# Designing a minibinder for an HPr-rel-A system PqqD family peptide chaperone

The target is an HPr-rel-A system PqqD family peptide chaperone from a Gammaproteobacteria bacterium.

Target sequence: MAGTDLWRANLPGFFHWAVWDDEEEEVFYHQGSGETLLLNPLGAFILKIIGSAEISTEKLVQLAANHFKLPIDQALIDCIEMSLRTFAQKGLIQTHARDYPEFQAG

Starting minibinder: SKALKAKAEKALESLAEAAKKGEVTEESINELGKVLFQFKDGAELEELLKNSEAVKEIIEELEKQGNKALLRQFSAHLRFHAKKAN

Folding the sequences together gives this model.
Amino acid sequence: MAGTDLWRANLPGFFHWAVWDDEEEEVFYHQGSGETLLLNPLGAFILKIIGSAEISTEKLVQLAANHFKLPIDQALIDCIEMSLRTFAQKGLIQTHARDYPEFQAG
Amino acid sequence: SKALKAKAEKALESLAEAAKKGEVTEESINELGKVLFQFKDGAELEELLKNSEAVKEIIEELEKQGNKALLRQFSAHLRFHAKKAN
Repeated sequence: MAGTDLWRANLPGFFHWAVWDDEEEEVFYHQGSGETLLLNPLGAFILKIIGSAEISTEKLVQLAANHFKLPIDQALIDCIEMSLRTFAQKGLIQTHARDYPEFQAG
Repeated sequence: SKALKAKAEKALESLAEAAKKGEVTEESINELGKVLFQFKDGAELEELLKNSEAVKEIIEELEKQGNKALLRQFSAHLRFHAKKAN
């Protein structure tokens, strides 16, 4: 692939998190939309990384596999891509098209 | 803050009525959350929620209906806003 799309967070300063000691899931809250998500550890990992840096799907898969000690296989890739699609559909993240990076603002 | 408490109580009452009809949604909980997010004193918010008959009704109805996912989300949402406000 000549270009690699990067994911970035929409208004990451509006991302808020809460955790409780005896629960695996975390609660995410978006200050602008009021969107609230119960996220399993993988979903929280993904959204937190994108909230702090732009990153490609391929790199996210590598980081997740390393962190959770999982093989990089189609099942992991599909799970991560599903999470990304869900977050994008809710307006939390978006991609930058790398095939045309010099498109003028305006 | 007195106007904000009244707004939260009204929002909770509306959600309790929806719960009795089986009409609670993720979106309706999110709309309540926008009101709760405005509280700056988490202890005040937590006391309001602990003493709320509407909160008790919402929990009871969701349990009766077997809506465990919505019940968990509702509870987590309330705890989130109280914690954030502190």

All structures and changes in binding described here were predicted by a computational model, not measured.

## The surface around target Thr36 and Gly34

Step 1 changed the binder's His77 to Thr. This helix 5 histidine had rested against target Tyr29 and Thr36 and hydrogen-bonded to the latter. Predicted affinity increased greatly, and the variant became the current lead. Threonine kept the hydrogen bond but gave up the packing, while binder Asn30 reached target Glu35 and the backbone of binder Gly33 bonded to target Tyr29. The smaller side chain probably let helix 2 settle closer.

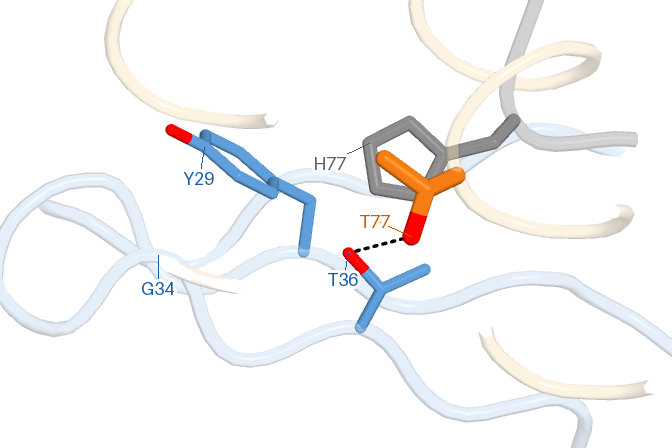
His77 to Thr near target Tyr29, Gly34 and Thr36, with the old side chain gray, the new one orange and target residues blue. Dashes in these pictures mark polar contacts in a single prediction; a bond that most other predictions lack is treated as absent in the text.

In step 2, binder Lys34, which lay against target Ser33 and Gly34 from helix 2, was changed to Met. The variant ranked far lower and was set aside. The model could not place it reliably, leaving no contacts to explain the drop.

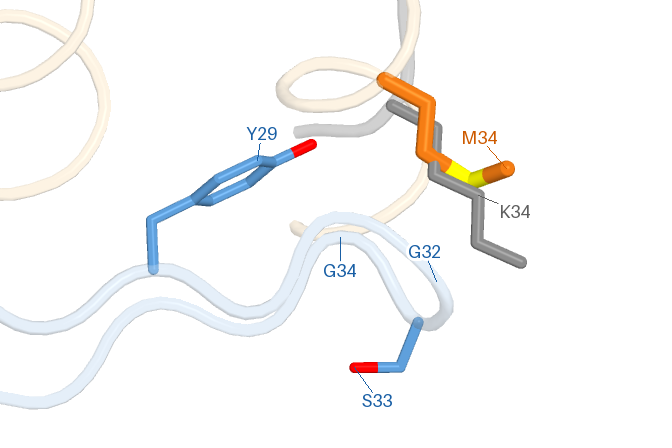
Lys34 to Met beside target Tyr29, Gly32, Ser33 and Gly34.

Step 3 changed the same Lys34 to Ile. This design was predicted to bind worse, so lysine stayed. Isoleucine still covered target Ser33 and Gly34, but binder Ala76 met target Leu38, and binder Arg79 switched its salt bridge from target Glu23 to Asp22. The branched side chain may have shifted the binder slightly.

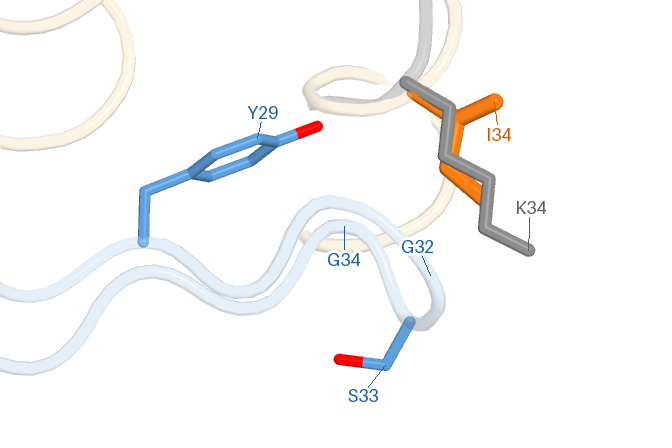
Lys34 to Ile beside target Tyr29, Gly32, Ser33 and Gly34.

## Target Glu35 and the aromatic patch

Step 4 paired Leu32 to Ala with Gln73 to Lys. Binder Leu32, in helix 2, had no lasting contact with the target, and Gln73, in helix 5, only grazed target Thr36. The pair was computed to be favorable, and both entered the current lead. Lys73 formed a salt bridge with target Glu35 and a hydrogen bond to the Thr36 backbone, although the hydrogen bonds from binder Gly33 and Thr77 disappeared. Ala32 stayed out of contact. The new charge pair is the likelier cause, but neither mutation was tested alone.

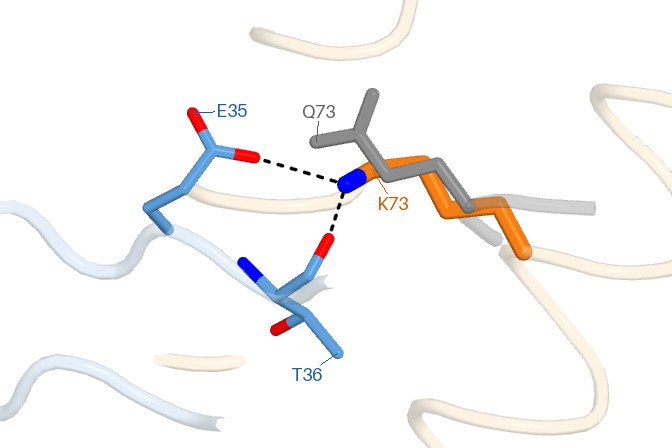
Gln73 to Lys with target Glu35 and Thr36.

Step 5 made two mutations in helix 2, Lys34 to Tyr and Phe37 to Leu. The lysine had covered target Ser33 and Gly34, and the phenylalanine had nestled against target His16, Tyr29 and Gln31. Predicted affinity decreased sharply, and both were discarded. No dependable binding arrangement emerged. Leucine may have been a poor substitute for a flat ring among aromatic neighbors, or tyrosine may have crowded position 34.

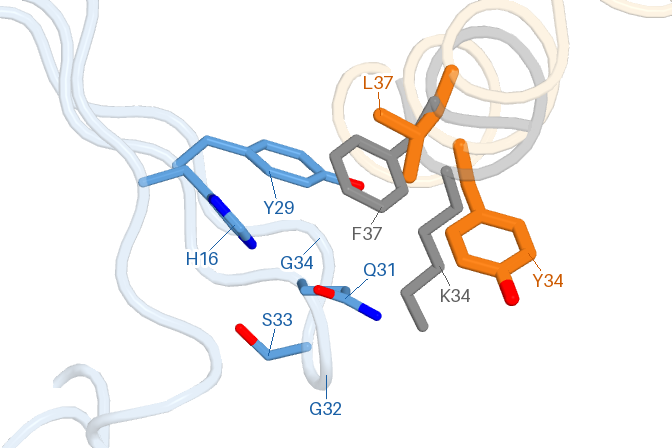
Lys34 to Tyr and Phe37 to Leu near target His16, Tyr29 and Gln31 through Gly34.

Step 6 combined Leu12 to Ile in helix 1 with Ser75 to Lys and Phe80 to Ile in helix 5. Of these binder residues, only Phe80 had engaged the target, sitting among His16, Trp17, Ala18, Val27 and Tyr29. The design ranked much lower and was dropped.

Ile80 kept those neighbors and added target Phe28, Lys75 and Ala76 met target Trp20, and Ile12 remained out of contact. However, the binder lost the contacts of Lys34 with target Ser33, Arg79 with Glu23, and Lys83 with Trp20. Isoleucine may fill the hydrophobic patch less well than a ring, or Lys75 may have disturbed the arrangement around Trp20.

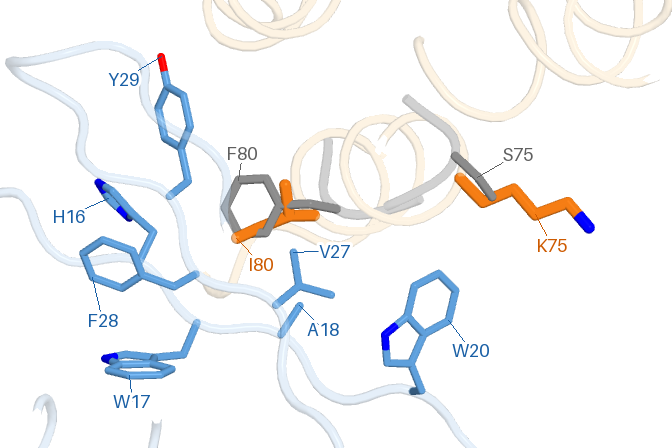
Phe80 to Ile and Ser75 to Lys among target His16, Trp17, Ala18, Trp20, Val27, Phe28 and Tyr29.

## The charged residues around target Glu35

Step 7 changed binder Lys73, the partner of target Glu35 and the Thr36 backbone, to Arg. The mutation was computed to be unfavorable, and lysine was retained. Arginine preserved both interactions but brought its positive charge close to target Lys90. Repulsion at the end of the longer side chain is a plausible cost.

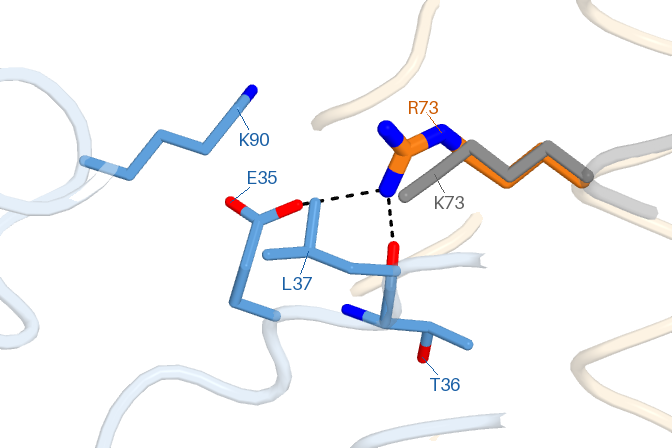
Lys73 to Arg near target Glu35, Thr36, Leu37 and Lys90.

Three helix 2 mutations made up step 8: Glu26 to Lys, Asn30 to Ile and Phe37 to Ile. Binder Glu26 had formed a salt bridge with target Lys90, despite lying near the like-charged Glu35. Asn30 had touched target Gly34 and hydrogen-bonded to Glu35, while Phe37 had met His16, Tyr29 and Gln31. The variant was predicted to bind far worse and went no further. Its position on the target was uncertain. Reversing a charge, removing a hydrogen-bonding group and losing a ring could each have contributed.

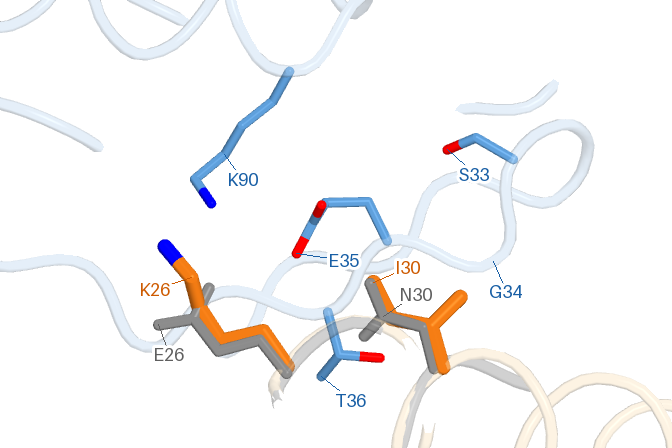
Asn30 to Ile and Glu26 to Lys, laid onto the earlier design's pose, near target Ser33 through Thr36 and Lys90.

Step 9 changed Arg72 to Met and Lys73 to Thr in helix 5. Binder Arg72 had paired with target Glu25 and leaned on Leu38, and Lys73 had held Glu35 and the Thr36 backbone. Predicted affinity fell steeply, leaving the current lead unchanged. Met72 only brushed target Leu38, and Thr73 scarcely reached Thr36. Binder Thr77 regained its hydrogen bond to Thr36, but that apparently could not make up for the lost salt bridges and looser packing.

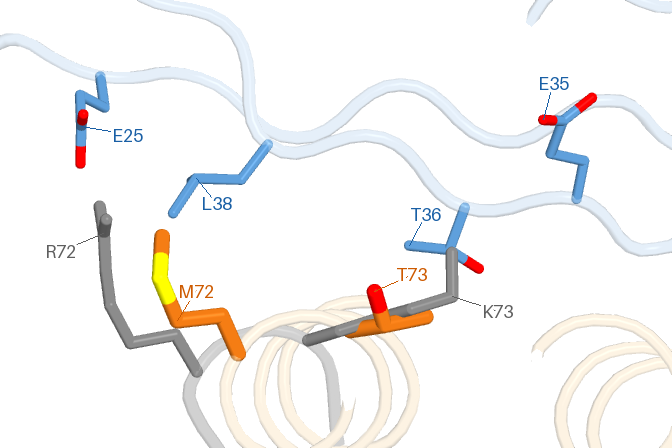
Lys73 to Thr and Arg72 to Met with target Glu25, Glu35, Thr36 and Leu38.

In step 10, Glu53 to Lys accompanied Lys73 to Gln. Binder Glu53, in helix 4, had been clear of the target, whereas Lys73 had bonded to Glu35 and Thr36. This combination ranked lower and was not kept. Lys53 found no partner, and Gln73 made only glancing contact with target Thr36. The result suggested again that Glu35 is best met by a lysine here.

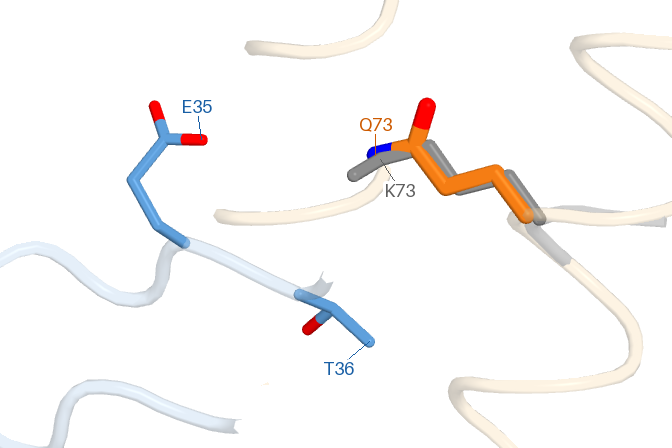
Lys73 to Gln with target Glu35 and Thr36.

Step 11 brought together Lys34 to Met, Glu53 to Lys and Arg72 to Thr. In the binder, Lys34 had lain over target Ser33 and Gly34, Glu53 had touched nothing on the target, and Arg72 had engaged Glu25 and Leu38. Predicted affinity increased, and all three mutations passed into the current lead.

Met34 covered the same target residues as lysine, Lys53 remained out of contact, and Thr72 kept Leu38 while giving up the Glu25 salt bridge. That bridge was therefore dispensable in this design, which points toward Lys73 as the more important loss in step 9. The contacts do not explain the gain. Since Met34 alone had ranked far lower in step 2, its effect seems to depend on the surrounding sequence.

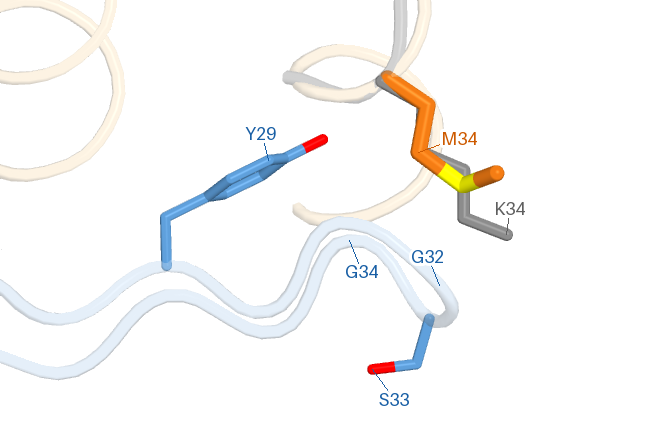
Lys34 to Met beside target Tyr29, Gly32, Ser33 and Gly34.

## Helix 1 and the interface helices 2 and 5

Step 12 changed Lys5 to Arg in helix 1 and Gln38 to Glu in helix 2. Neither binder residue had maintained contact with the target. The variant ranked about level with the current lead and was not adopted. Both replacements also stayed clear, presumably leaving their charges with little to act on.

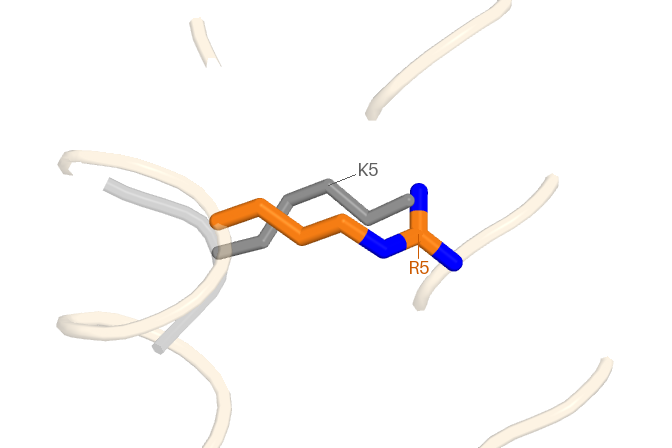
Lys5 to Arg, with no target residue near enough to be drawn.

For step 13, binder Lys84, which lightly touched target His16 from the end of helix 5, was changed to Ala. Predicted affinity was essentially unchanged, and lysine remained. Alanine lost the contact, suggesting that it had contributed little.

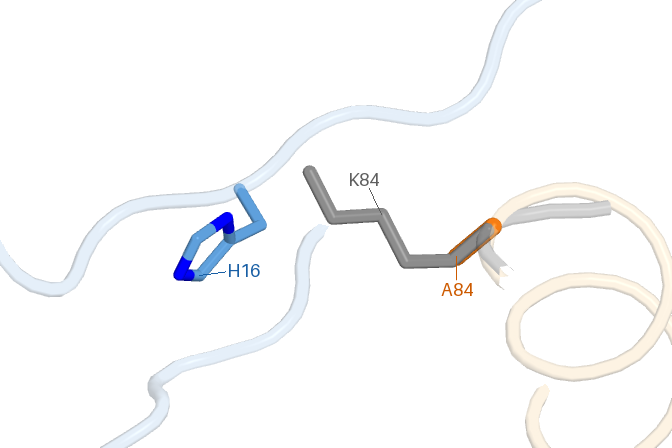
Lys84 to Ala near target His16.

Step 14 joined Gln38 to Glu with two helix 5 mutations, Leu70 to Asp and Ala82 to Val. None of the original binder residues had a persistent target partner. The set was computed to be roughly neutral and was left out. The new side chains gained no partners either, which probably explains why even exchanging a hydrophobic residue for an acid made so little difference.

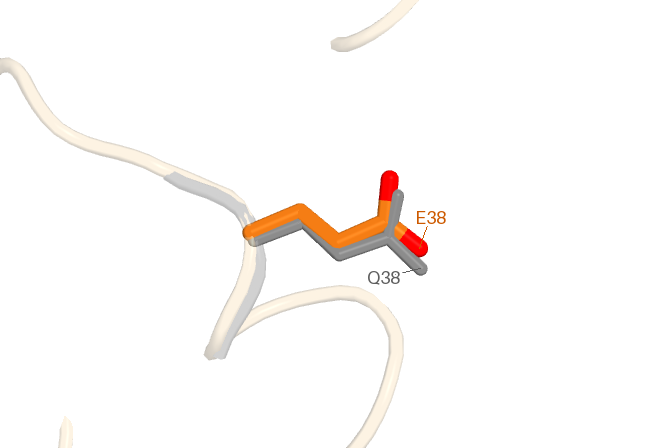
Gln38 to Glu, with no target residue within drawing range.

Step 15 altered helix 5 with Lys73 to Arg, Arg79 to Lys and Phe80 to Met. Binder Lys73 had bonded to target Glu35 and Thr36, Arg79 had lain against Trp20 while pairing with Glu23, and Phe80 had filled the patch around Ala18, Val27 and Tyr29. The design was predicted to bind much worse and was rejected. The model found no trustworthy placement for it. Arg73 had already been unfavorable alone, and losing arginine's flat charged group at 79 and the ring at 80 may have added to the cost.

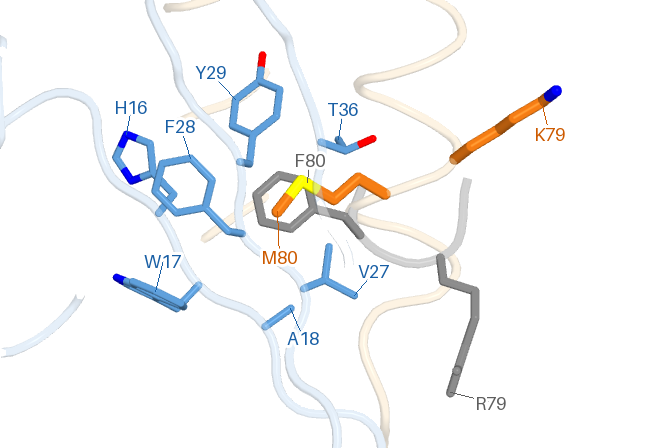
Phe80 to Met and Arg79 to Lys near target His16, Trp17, Ala18, Val27, Phe28, Tyr29 and Thr36.

Step 16 changed Phe37 to Arg and Lys73 to Phe. The binder's phenylalanine had contacted target His16, Tyr29 and Gln31, and its lysine Glu35 and Thr36. A large decrease in predicted affinity followed, so neither was carried forward. The modelled complex was too uncertain to yield contacts. Placing a charge at an aromatic site and a ring at a charged site plausibly mismatched both.

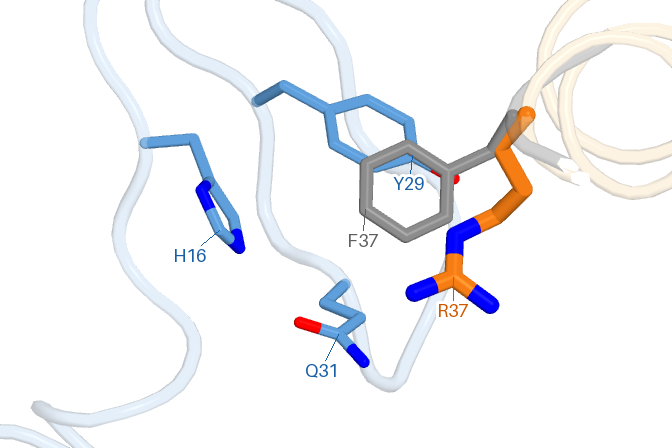
Phe37 to Arg, laid onto the earlier design's pose, with target His16, Tyr29 and Gln31.

Step 17 tested Lys5 to Arg alone, at a helix 1 position that had not engaged the target. The ranking hardly moved, and the current lead stood. Arginine kept the same charge and likewise made no lasting contact, consistent with step 12.

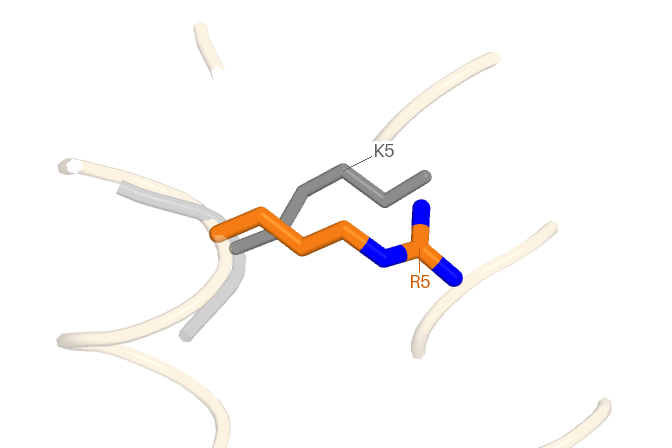
Lys5 to Arg, too far from the target for any of its residues to be drawn.

Step 18 changed binder Arg79, which lay along target Trp20 and formed a salt bridge with Glu23, to Phe. The mutation was computed to be strongly unfavorable, and arginine stayed. Phenylalanine contacted target Val19, Trp20 and Val27, but the salt bridge vanished and binder Lys83 lost touch with Trp20. Extra hydrophobic contact apparently could not replace a side chain that served both the tryptophan ring and the nearby acid.

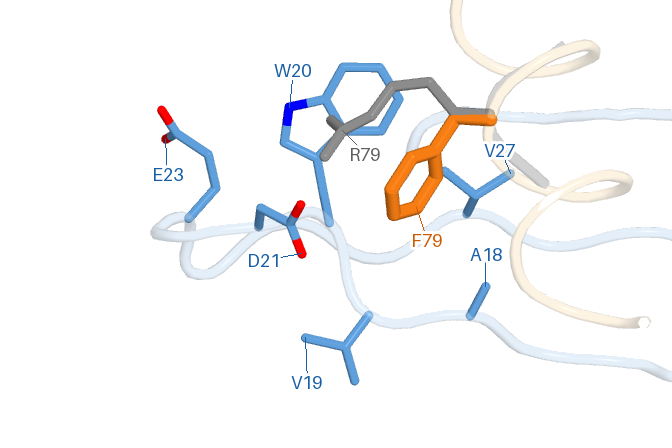
Arg79 to Phe among target Ala18, Val19, Trp20, Asp21, Glu23 and Val27.

## What this target wants from a binder

The best design came from step 11 and carried Leu32 to Ala, Lys34 to Met, Glu53 to Lys, Arg72 to Thr, Gln73 to Lys and His77 to Thr. It ranked far higher than the starting design, and its interface was predicted with confidence.

Final minibinder: SKALKAKAEKALESLAEAAKKGEVTEESINEAGMVLFQFKDGAELEELLKNSKAVKEIIEELEKQGNKALLTKFSATLRFHAKKAN

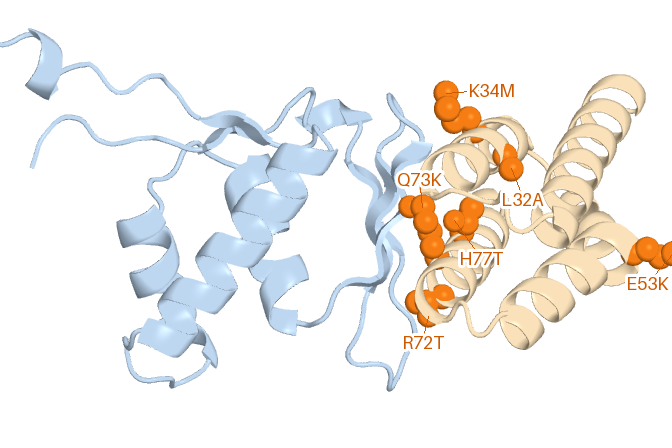
The final complex, with the target pale blue, the binder pale orange and side chains that differ from the start as orange spheres.

The predictions favor binder helices 2 and 5 laid across the target's strands, with aromatic rings at their center. Binder Phe37 meets target His16, Tyr29 and Gln31, and Phe80 covers His16, Trp17, Ala18, Val27 and Tyr29, supported by binder Ala76 on Val27 and His81 on Tyr29. Every variant lacking either phenylalanine ranked far lower, although each also carried other mutations. At binder position 77, the small threonine was strongly preferred to histidine.

Around this center, the predictions favor matched polar groups: binder Lys73 for target Glu35 and the Thr36 backbone, and Arg79 for Trp20 and Glu23, with Lys83 also resting on Trp20. Binder Glu26 pairs with target Lys90 and Asn30 with Glu35, though neither was tested alone. Threonine at binder position 72 sufficed against target Leu38, while position 34 took lysine or, in the right context, methionine.

The predictions argue against arginine or neutral residues at binder position 73, trading the charge at 79 for a hydrophobic ring, and isoleucine at 34. The mutations tried at binder positions 5, 38, 70, 82 and 84 offered no computed gain.